Biochemist: The target is a DUF6888 domain-containing protein from Cyanophyceae, possibly a single domain of it. The site spans a helix, several strands and acidic loop residues, and the binder is an antibody Fv.

Target: MRLKSVSVVKIKTGMPTTEQLQSLYRVSYQLTYTMLQPIHLICIDNRTKNLYILAGYEEELEFQIKPNGEVI

Starting design: VH: EVQLVESGGGLVQPGGSLRLSCAASGFDFDYNRMHWVRQAPGKGLEWVASISGYTGITSYADSVKGRFTISADTSKNTAYLQMNSLRAEDTAVYYCARSYNISDGGDILTQLVLPYWGQGTLVTVSS VL: DIQMTQSPSSLSASVGDRVTITCRASQSINGLLAWYQQKPGKAPKLLIYSASNLESGVPSRFSGSRSGTDFTLTISSLQPEDFATYYCQQNFRAPLTFGQGTKVEIK

Modelled complex:
């Protein structure tokens, strides 16, 4: 997947919430230990402030984590 | 209330093309992964392709790579399967399916389980 | 790819019989296996996920179990509506793969 050109205004940066980090650990543990799947990307979607996780040998596993820690 | 309705099947000659549609309702396409699974007459199930409603990332079975393209139009809540260079062995009922997501009561370990299926559409490839 | 080998290919049974269908994965899939029932002219219906978890609305006479890479679907007392074809499917990684199916027929 290639990122498109984006103009970025440096007003503020998104930081993961504590709840997002706790869920990220749980999801990453399940992906790497339980499913033995690679994690390719962890990033913040600046539109939603959700954490996005891309995983799986064929990029078939996707997760988002809302600022309140809810995994979707 | 989740519903999936396939359409676009029919008779086509070898080497021809056909486009299948899967109209979805009862859920937000943007948070779900859609799949195509096919079943040749009298045979078992074969997974064909998937697409993310969020990112558009696709995955394909080796048997269809380079010939089939899965796509989605989230504004219409519809997934598509463009089938090119069709062969006799592509003859099958084509089902669209949706995997679990966490809002359905699933978890991370059920992401590739298929609880929702359409009724299927028949594709026949013959001279 | 992960191959799923299902047996038997078909079986004949009477109402009330205990039926057992097996599925073997070609490598470890950490219990990430689903069972589906399919009747003629219908889409598959999910019965069991994660080897032993019963999907909502599925009768309790269906159960699943695991021993290593060997998985078993059991119908404790076969009912008339259970005559169908059953498929296992690994959901450990893509490509998703199914067993060849087991047809359960009336004796």
């Amino acid at each position: 997947m290639r990122l498109k050109s984006v103009s970025v205004v440096k007003i503020k940066t998104g930081m993961p919430t504590t709840e997002q980090l706790q869920s990220l650990y749980r999801v990453s543990y399940q992906l790497t230990y339980t499913m033995l799947q690679p994690i390719h990307l962890i990033c913040i979607d600046n539109r939603t402030k959700n954490l996005y996780i891309l995983a799986g040998y064929e990029e078939e596993l996707e997760f988002q984590i809302k600022p309140n820690g809810e995994v979707i | 209330e989740v519903q999936l309705v396939e359409s676009g099947g029919g008779l086509v000659q070898p080497g021809g093309s056909l486009r299948l549609s899967c109209a979805a309702s009862g859920f937000d396409f943007d948070y779900n992964r859609m799949h195509w699974v096919r079943q040749a007459p009298g045979k078992g199930l074969e997974w064909v392709a998937s697409i993310s409603g969020y990112t558009g990332i696709t995955s394909y079975a080796d048997s269809v790579k380079g010939r089939f393209t899965i796509s989605a139009d989230t504004s219409k809540n519809t997934a598509y399967l463009q089938m090119n260079s069709l062969r006799a062995e592509d003859t099958a009922v084509y089902y669209c399916a949706r995997s679990y997501n966490i809002s359905d009561g699933g978890d991370i370990l059920t992401q590739l389980v298929l609880p929702y299926w359409g009724q299927g559409t028949l594709v026949t490839v013959s001279s | 790819d992960i191959q799923m080998t299902q047996s038997p290919s078909s079986l004949s049974a009477s109402v009330g019989d205990r039926v057992t269908i097996t599925c073997r994965a070609s490598q470890s899939i950490n219990g990430l296996l689903a069972w589906y029932q399919q009747k003629p002219g219908k889409a598959p219906k999910l019965l069991i996920y994660s080897a032993s978890n019963l999907e909502s609305g599925v009768p309790s006479r269906f159960s699943g179990s695991r021993s290593g890479t060997d998985f078993t679907l059991t119908i404790s007392s076969l009912q008339p509506e259970d005559f169908a074809t059953y498929y296992c499917q690994q959901n450990f990684r893509a490509p998703l793969t199914f067993g060849q199916g087991t047809k359960v027929e009336i004796k």

Structural biologist: Nothing here is measured; structures and binding outcomes alike are predictions. Numbering is sequential along each chain. Binder residues are marked VH or VL, and unmarked residues are the target's.

Biochemist: The first trial is VH I57Y/S59T, in CDR-H2. VH Ile57 rests on Leu54, and VH Ser59 grazes Glu58. Is complex formation favoured or disfavoured?

Structural biologist: Neither, as predicted, so the start remains the running best. The tyrosine reaches Lys4 and Glu59, and the threonine still grazes Glu58. VH Thr55 loses its hydrogen bond to Glu62, so gains and losses may cancel.

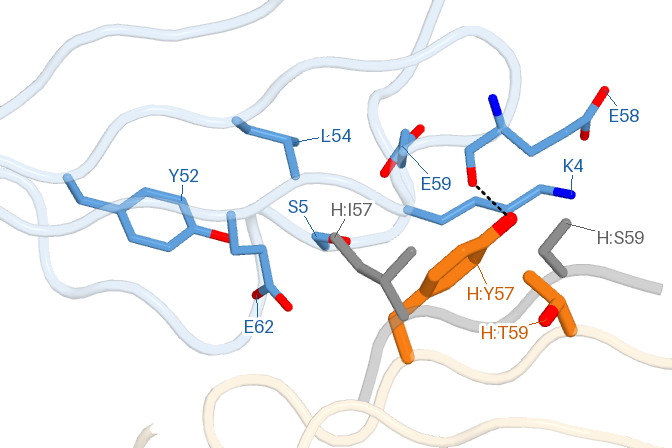
VH I57Y/S59T near Lys4, Leu54, Glu58 and Glu59, with old side chains gray, new ones orange and target residues blue. The close-ups each come from a single predicted structure, whose polar contacts are dashed; the text goes by what most predictions agree on, which may be fewer bonds.

Biochemist: VH Tyr54 lies against Tyr52 and Gln64 and hydrogen-bonds to Asp45, while VH Leu112, in CDR-H3, contacts Glu60 and Leu61. Does VH Y54W/L112Q make a weaker binder?

Structural biologist: Not weaker, just about equivalent in the model, and it is not kept. Tryptophan preserves the packing without the Asp45 bond, and glutamine retains only Glu60. That bond may be dispensable.

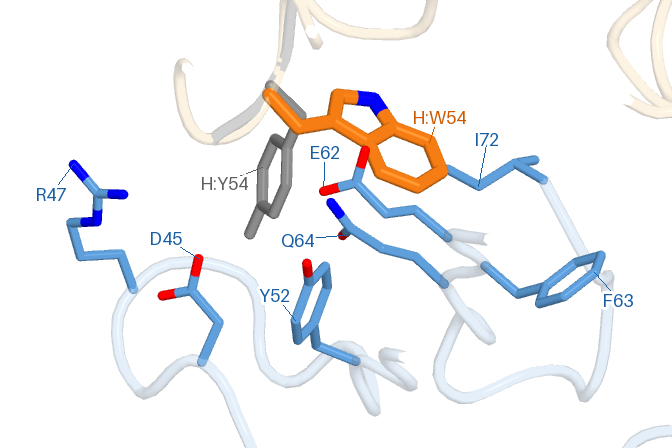
VH Y54W beside Asp45, Tyr52 and Gln64.

Biochemist: In CDR-H3, VH Leu109 sits on the helix at Thr34 and Met35. Is VH L109I worse at binding than the running best?

Structural biologist: No, it's predicted to be better, and it carries forward. The binder shifts, and the isoleucine meets Arg26, Phe63 and Val71, its backbone bonding to Gln30. VH Asp30 gains a salt bridge to Arg47, so the benefit may come from the whole rearrangement.

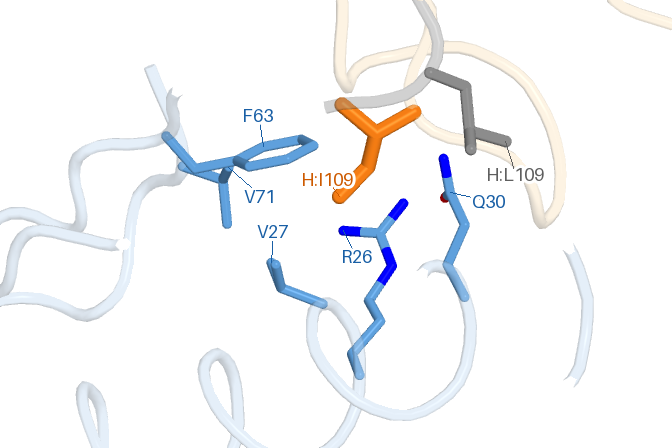
VH L109I near Arg26, Gln30, Phe63 and Val71, with the old binder laid onto the new pose.

Biochemist: VH Tyr54 still meets Asp45, Tyr52 and Gln64. VH Asn101 bonds to the Glu62 and Ile72 backbones, VH Ser103 skims Arg26 and Val71, and VH Leu112 contacts Leu61. Would VH Y54V/N101S/S103E/L112Y bind weaker or stronger?

Structural biologist: Much weaker, by prediction, so it is dropped. No reliable pose emerges to explain why, though losing the aromatic ring and the asparagine's bonds could contribute.

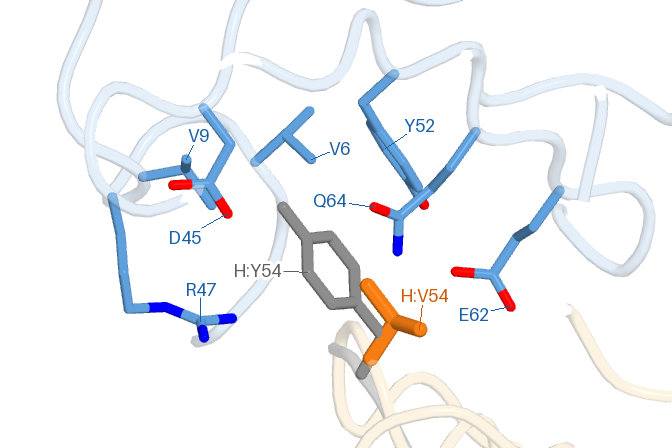
VH Y54V near Asp45, Tyr52 and Gln64, laid onto the earlier design's pose.

Biochemist: VH Ile57 touches Leu54 and Glu59, and VH Ile109 touches Arg26, Phe63 and Val71. Say we introduce VH I57D/I109F. Gain, loss, or no real change?

Structural biologist: A predicted loss, and it is not kept. The pose is uncertain; aspartate might repel Glu59, or phenylalanine might be too bulky.

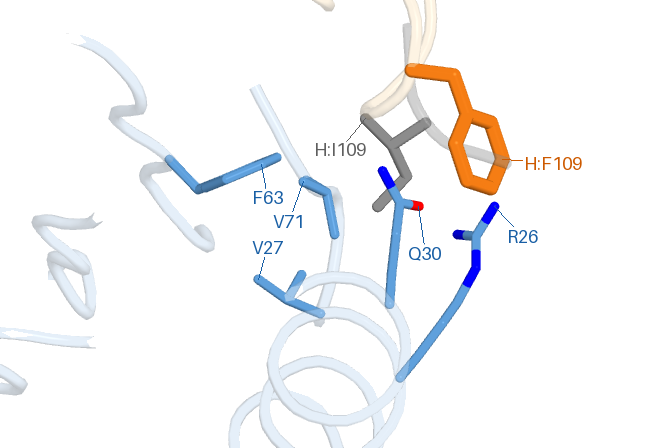
VH I109F near Arg26, Phe63 and Val71, laid onto the earlier design's pose.

Biochemist: VH Ile108 only brushes Gln30. Is complex formation favoured or disfavoured by VH I108E?

Structural biologist: Disfavoured in the model, so isoleucine stays. Glutamate makes only glancing contact with Arg26 and Gln30, perhaps shedding water without a salt bridge to repay the cost.

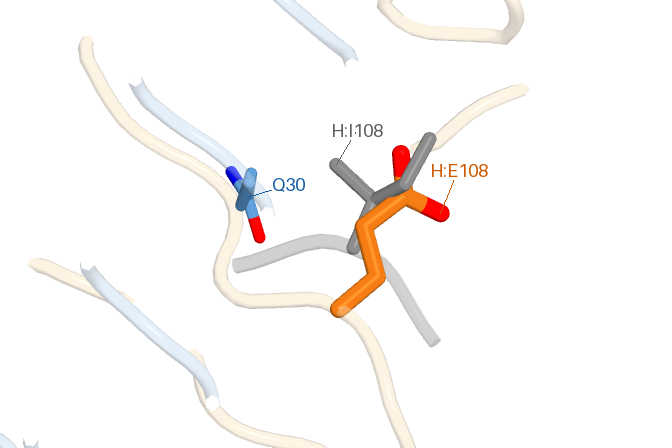
VH I108E beside Gln30.

Biochemist: With VH Ile109 against Arg26, Phe63 and Val71, and VH Leu112 against Leu61, does VH I109Y/L112Y weaken binding?

Structural biologist: Yes, predicted binding is weaker, and the running best stands. VH Tyr109 moves to Gln30, Thr34 and Met35, and VH Tyr112 hydrogen-bonds to Glu60. Fitting the rings may drive the accompanying shift, which costs the Arg47 salt bridge.

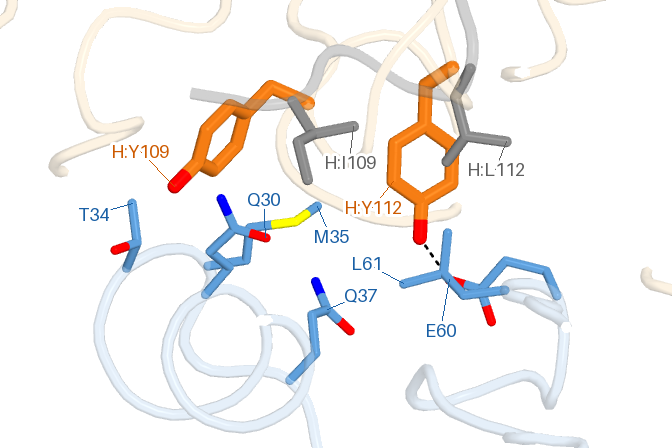
VH I109Y/L112Y near Thr34, Met35, Glu60 and Leu61, with the old binder laid onto the new pose.

Biochemist: Take VH Y54T/S103F/L112Q with VL R93K. Those VH positions chiefly contact Asp45, Tyr52, Gln64 and Leu61, while VL Arg93, in CDR-L3, skims Gln37 and Glu60. Is this variant worse?

Structural biologist: Yes, far worse as computed, and it is discarded. It has no dependable pose. Removing the ring at VH position 54 is again a suspect, but that change is not isolated.

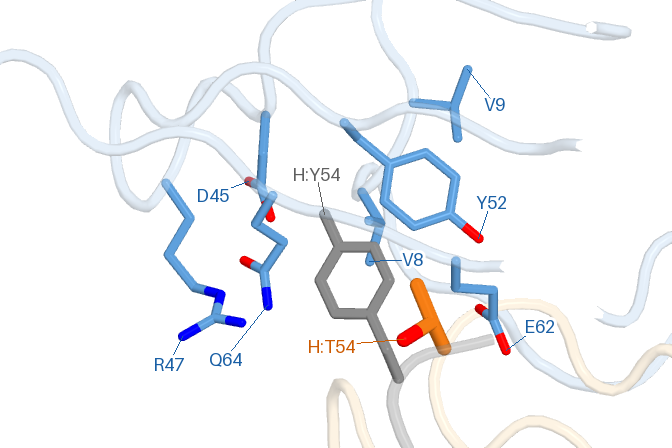
VH Y54T near Asp45, Tyr52 and Gln64.

Biochemist: VH Thr55 hydrogen-bonds to Glu62. Would VH T55R bind weaker than the running best, or stronger?

Structural biologist: Weaker, the model suggests, so threonine stays. Arginine lies along Tyr52 and Glu62, bonding to the latter only through its own backbone. The pose shifts and VH Arg33 loses its Glu62 salt bridge, so a short hydroxyl side chain seems to fit better.

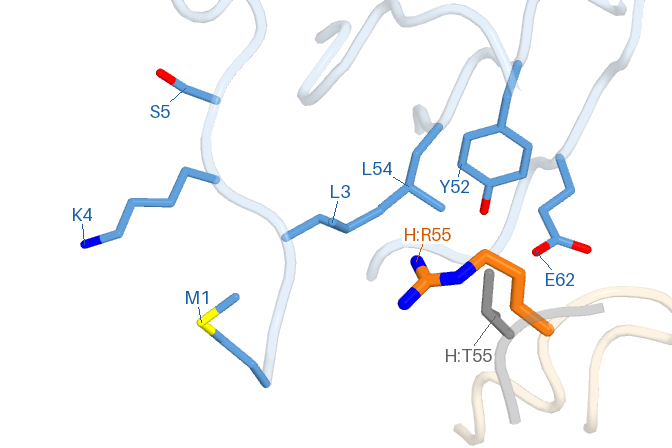
VH T55R near Tyr52, Leu54 and Glu62.

Biochemist: VH Ile57 still rests on Leu54 and Glu59, and VH Ile109 on Arg26, Phe63 and Val71. Say we make VH I57R/I109S. Gain, loss, or no real change?

Structural biologist: A predicted gain, and both changes carry forward. In a shifted pose, arginine keeps Leu54 and forms a salt bridge with Glu59, while serine settles on Met35. Matching the acidic loop's charge plausibly helps, though either change could be responsible.

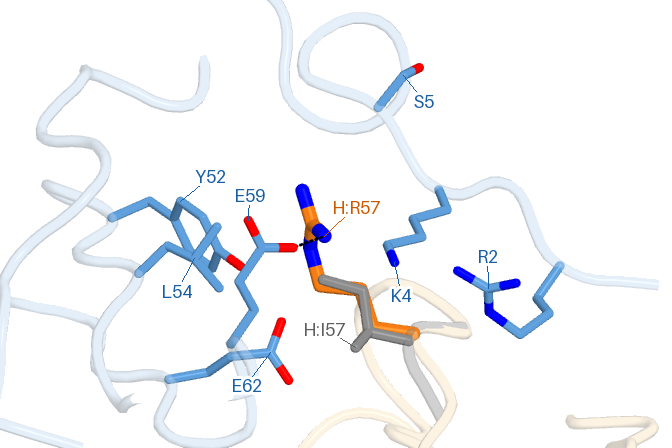
VH I57R near Leu54 and Glu59.

Biochemist: VH Ser52 hydrogen-bonds to Glu62, and VH Ser59 has no consistent partner. Does VH S52L/S59T favour or disfavour the complex?

Structural biologist: It is predicted to favour it, and becomes the running best. Leucine fits against Glu60 and Glu62, and threonine against Glu58. VH Arg33 trades its Glu62 salt bridge for a bond to that residue's backbone. Covering the glutamates' nonpolar stems may supply the benefit.

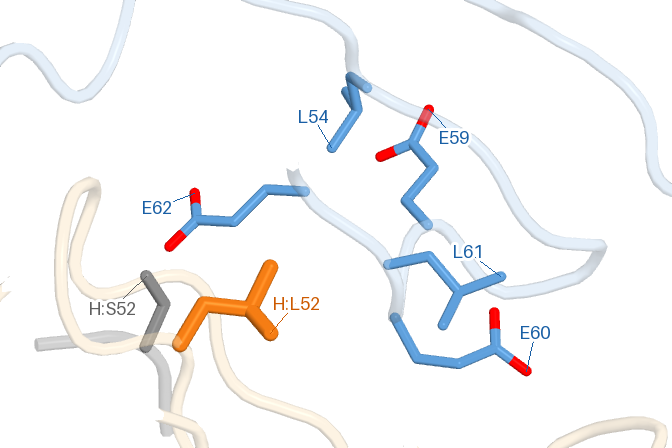
VH S52L beside Glu60 and Glu62.

Biochemist: VH Leu52 now covers those two glutamates, while VL Arg93 touches Tyr57 and pairs with Glu58. Does VH L52F with VL R93Y make a weaker binder?

Structural biologist: Yes, a much weaker one by prediction, so neither is kept. Phenylalanine scarcely reaches Glu62, and tyrosine keeps Tyr57 but cannot form the salt bridge. Both losses could matter.

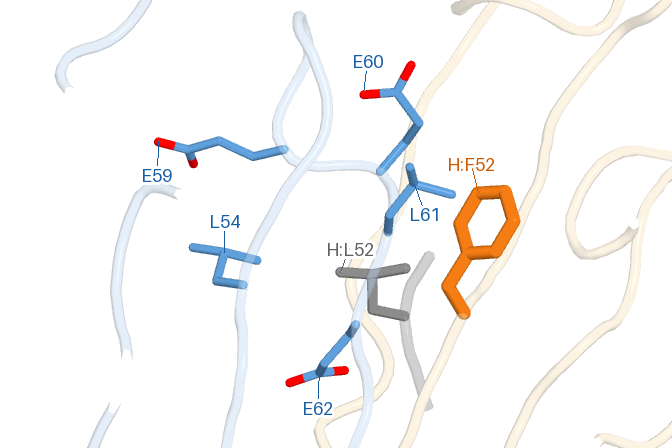
VH L52F near Glu60, Leu61 and Glu62.

Biochemist: Consider VH G53Y/Y54D/T55E with VL R93V. That VH stretch hydrogen-bonds to Arg2, Asp45, Glu62 and Gln64, and VL Arg93 pairs with Glu58. Is it worse than the running best?

Structural biologist: Yes, far worse in the model, and it is set aside. Its placement is unresolved, but new carboxylates near Asp45 and Glu62 would probably be repelled.

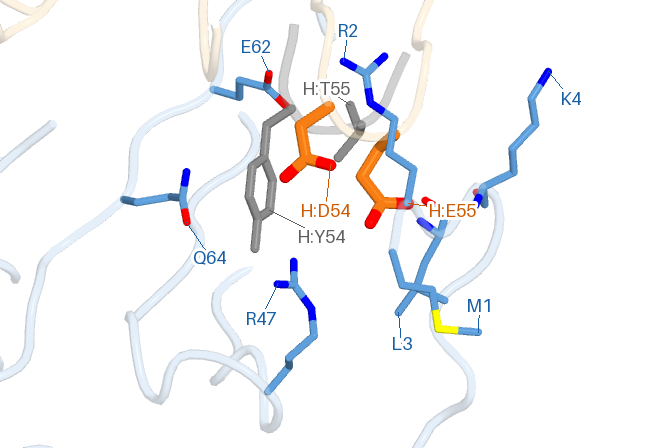
VH Y54D/T55E near Arg2, Glu62 and Gln64, laid onto the earlier design's pose.

Biochemist: VH Tyr31, in CDR-H1, contacts Gln64 and Ile72. The VH Tyr54 side chain bonds to Asp45 and Gln64, and VH Ile108 now meets Val27, Gln30, Leu31, Met35 and Phe63. VL Asn30, in CDR-L1, bonds to the Thr34 backbone and touches Leu36. Would VH Y31N/Y54F/I108P with VL N30V bind weaker or stronger?

Structural biologist: Stronger is the prediction, and all four carry forward. VH Asn31 bonds to Gln64, VH Phe54 keeps the ring against Tyr52 and Gln64, VH Pro108 holds the same patch except Val27, and VL Val30 rests on Leu36. Proline may stiffen the loop, but no single change can take the credit.

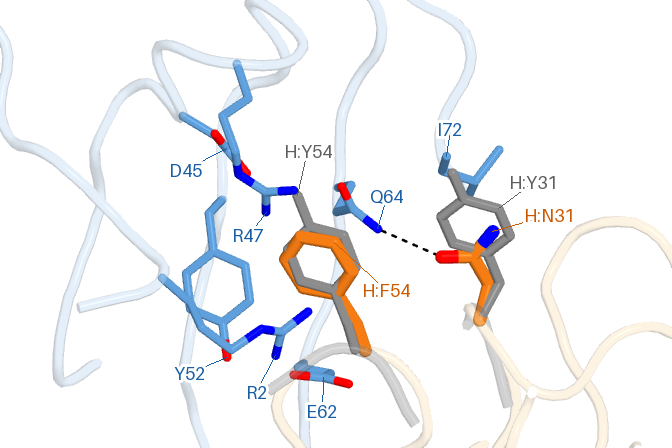
VH Y31N/Y54F near Asp45, Tyr52, Gln64 and Ile72.

Biochemist: VH Asn31 holds Gln64, VH Leu52 covers Glu60 and Glu62, VL Leu32 touches Met35, and VL Phe92 meets Gln37 and Tyr57. Say we combine VH N31D/L52R with VL L32Y/F92I. Gain, loss, or no real change?

Structural biologist: A large predicted loss, so the running best stands. Disturbing several packing residues together may be responsible, but there is no trustworthy pose to show it.

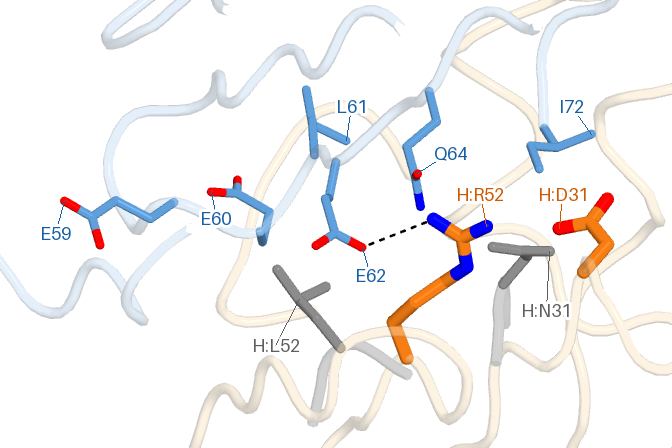
VH N31D/L52R near Glu60, Glu62 and Gln64.

Biochemist: VH Asn31 bonds to Gln64, while VH Thr55 bonds to Glu62 and nestles against it and Tyr52. Is the complex favoured or disfavoured by VH N31Y/T55S?

Structural biologist: Neither; modelled binding is about the same, and the pair is not adopted. Tyrosine contacts Ile72 instead, and serine loses the packing but keeps both Glu62 hydrogen bonds. The hydroxyl may matter more than the methyl.

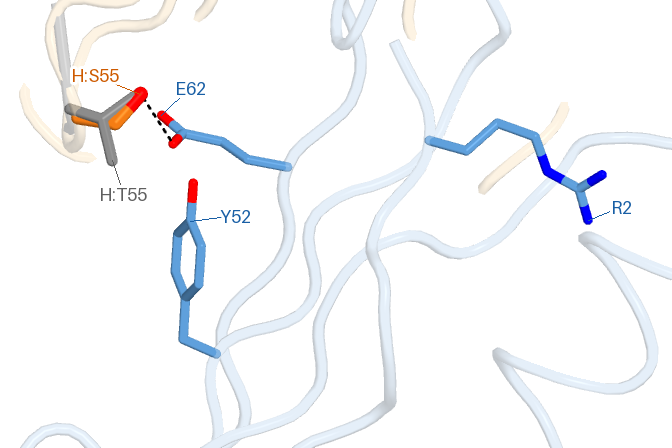
VH T55S beside Tyr52 and Glu62.

Biochemist: From that same threonine on Tyr52 and Glu62, does VH T55N make a weaker binder?

Structural biologist: Yes, far weaker as predicted, so threonine remains. Asparagine keeps a side-chain bond to Glu62 but loses the backbone bond and the packing. VH Phe54 also leaves Tyr52, and VH Asn31 loses its Gln64 bond, suggesting that the larger amide unsettles its surroundings.

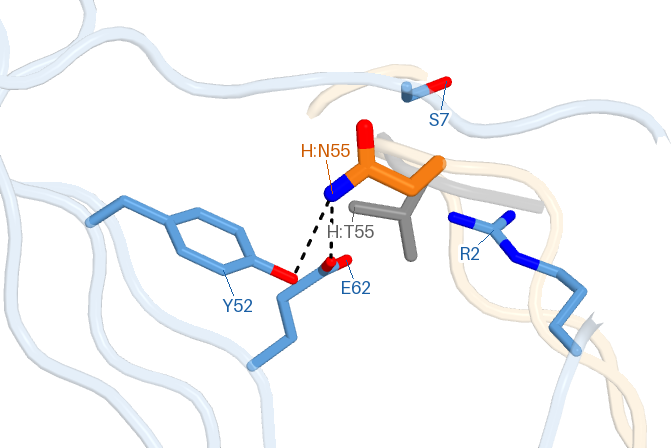
VH T55N beside Tyr52 and Glu62.

Biochemist: Which design is best overall?

Structural biologist: The one carrying VH Y31N/S52L/Y54F/I57R/S59T/I108P/L109S and VL N30V. It has a confidently modelled interface and is predicted to bind far better than the start.

Final design: VH: EVQLVESGGGLVQPGGSLRLSCAASGFDFDNNRMHWVRQAPGKGLEWVASILGFTGRTTYADSVKGRFTISADTSKNTAYLQMNSLRAEDTAVYYCARSYNISDGGDPSTQLVLPYWGQGTLVTVSS VL: DIQMTQSPSSLSASVGDRVTITCRASQSIVGLLAWYQQKPGKAPKLLIYSASNLESGVPSRFSGSRSGTDFTLTISSLQPEDFATYYCQQNFRAPLTFGQGTKVEIK

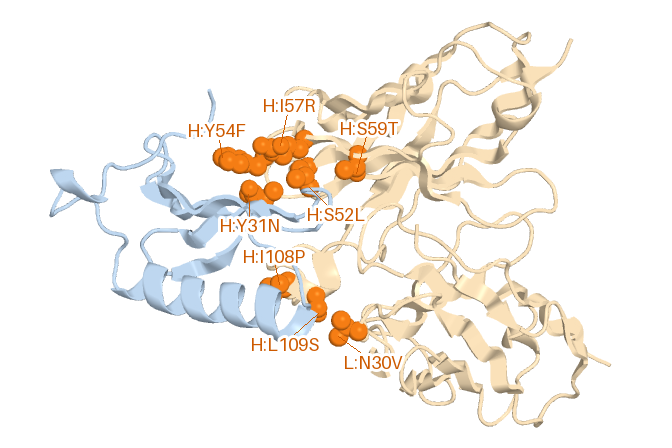
The whole final complex, with the target pale blue, the binder pale orange and side chains that differ from the start as orange spheres.

Biochemist: So what does this target want from a binder?

Structural biologist: The predictions favour a CDR-H2 fitted closely around Glu62: VH Leu52 over the glutamate stems, an aromatic ring at VH position 54 against Tyr52 and Gln64, and a small hydroxyl side chain at VH position 55. VH Arg57 and VL Arg93 complement Glu59 and Glu58. Compact VH Pro108 and VH Ser109 cover the helix around Met35, with nonpolar VL Val30 on Leu36 and VH Leu112 on Leu61.

Single changes argue against arginine or asparagine at VH position 55 and glutamate at VH position 108. Combined changes argue, less certainly, against acidic residues in CDR-H2, rings at VH positions 52 and 109, small residues at VH position 54, and replacing VL Arg93.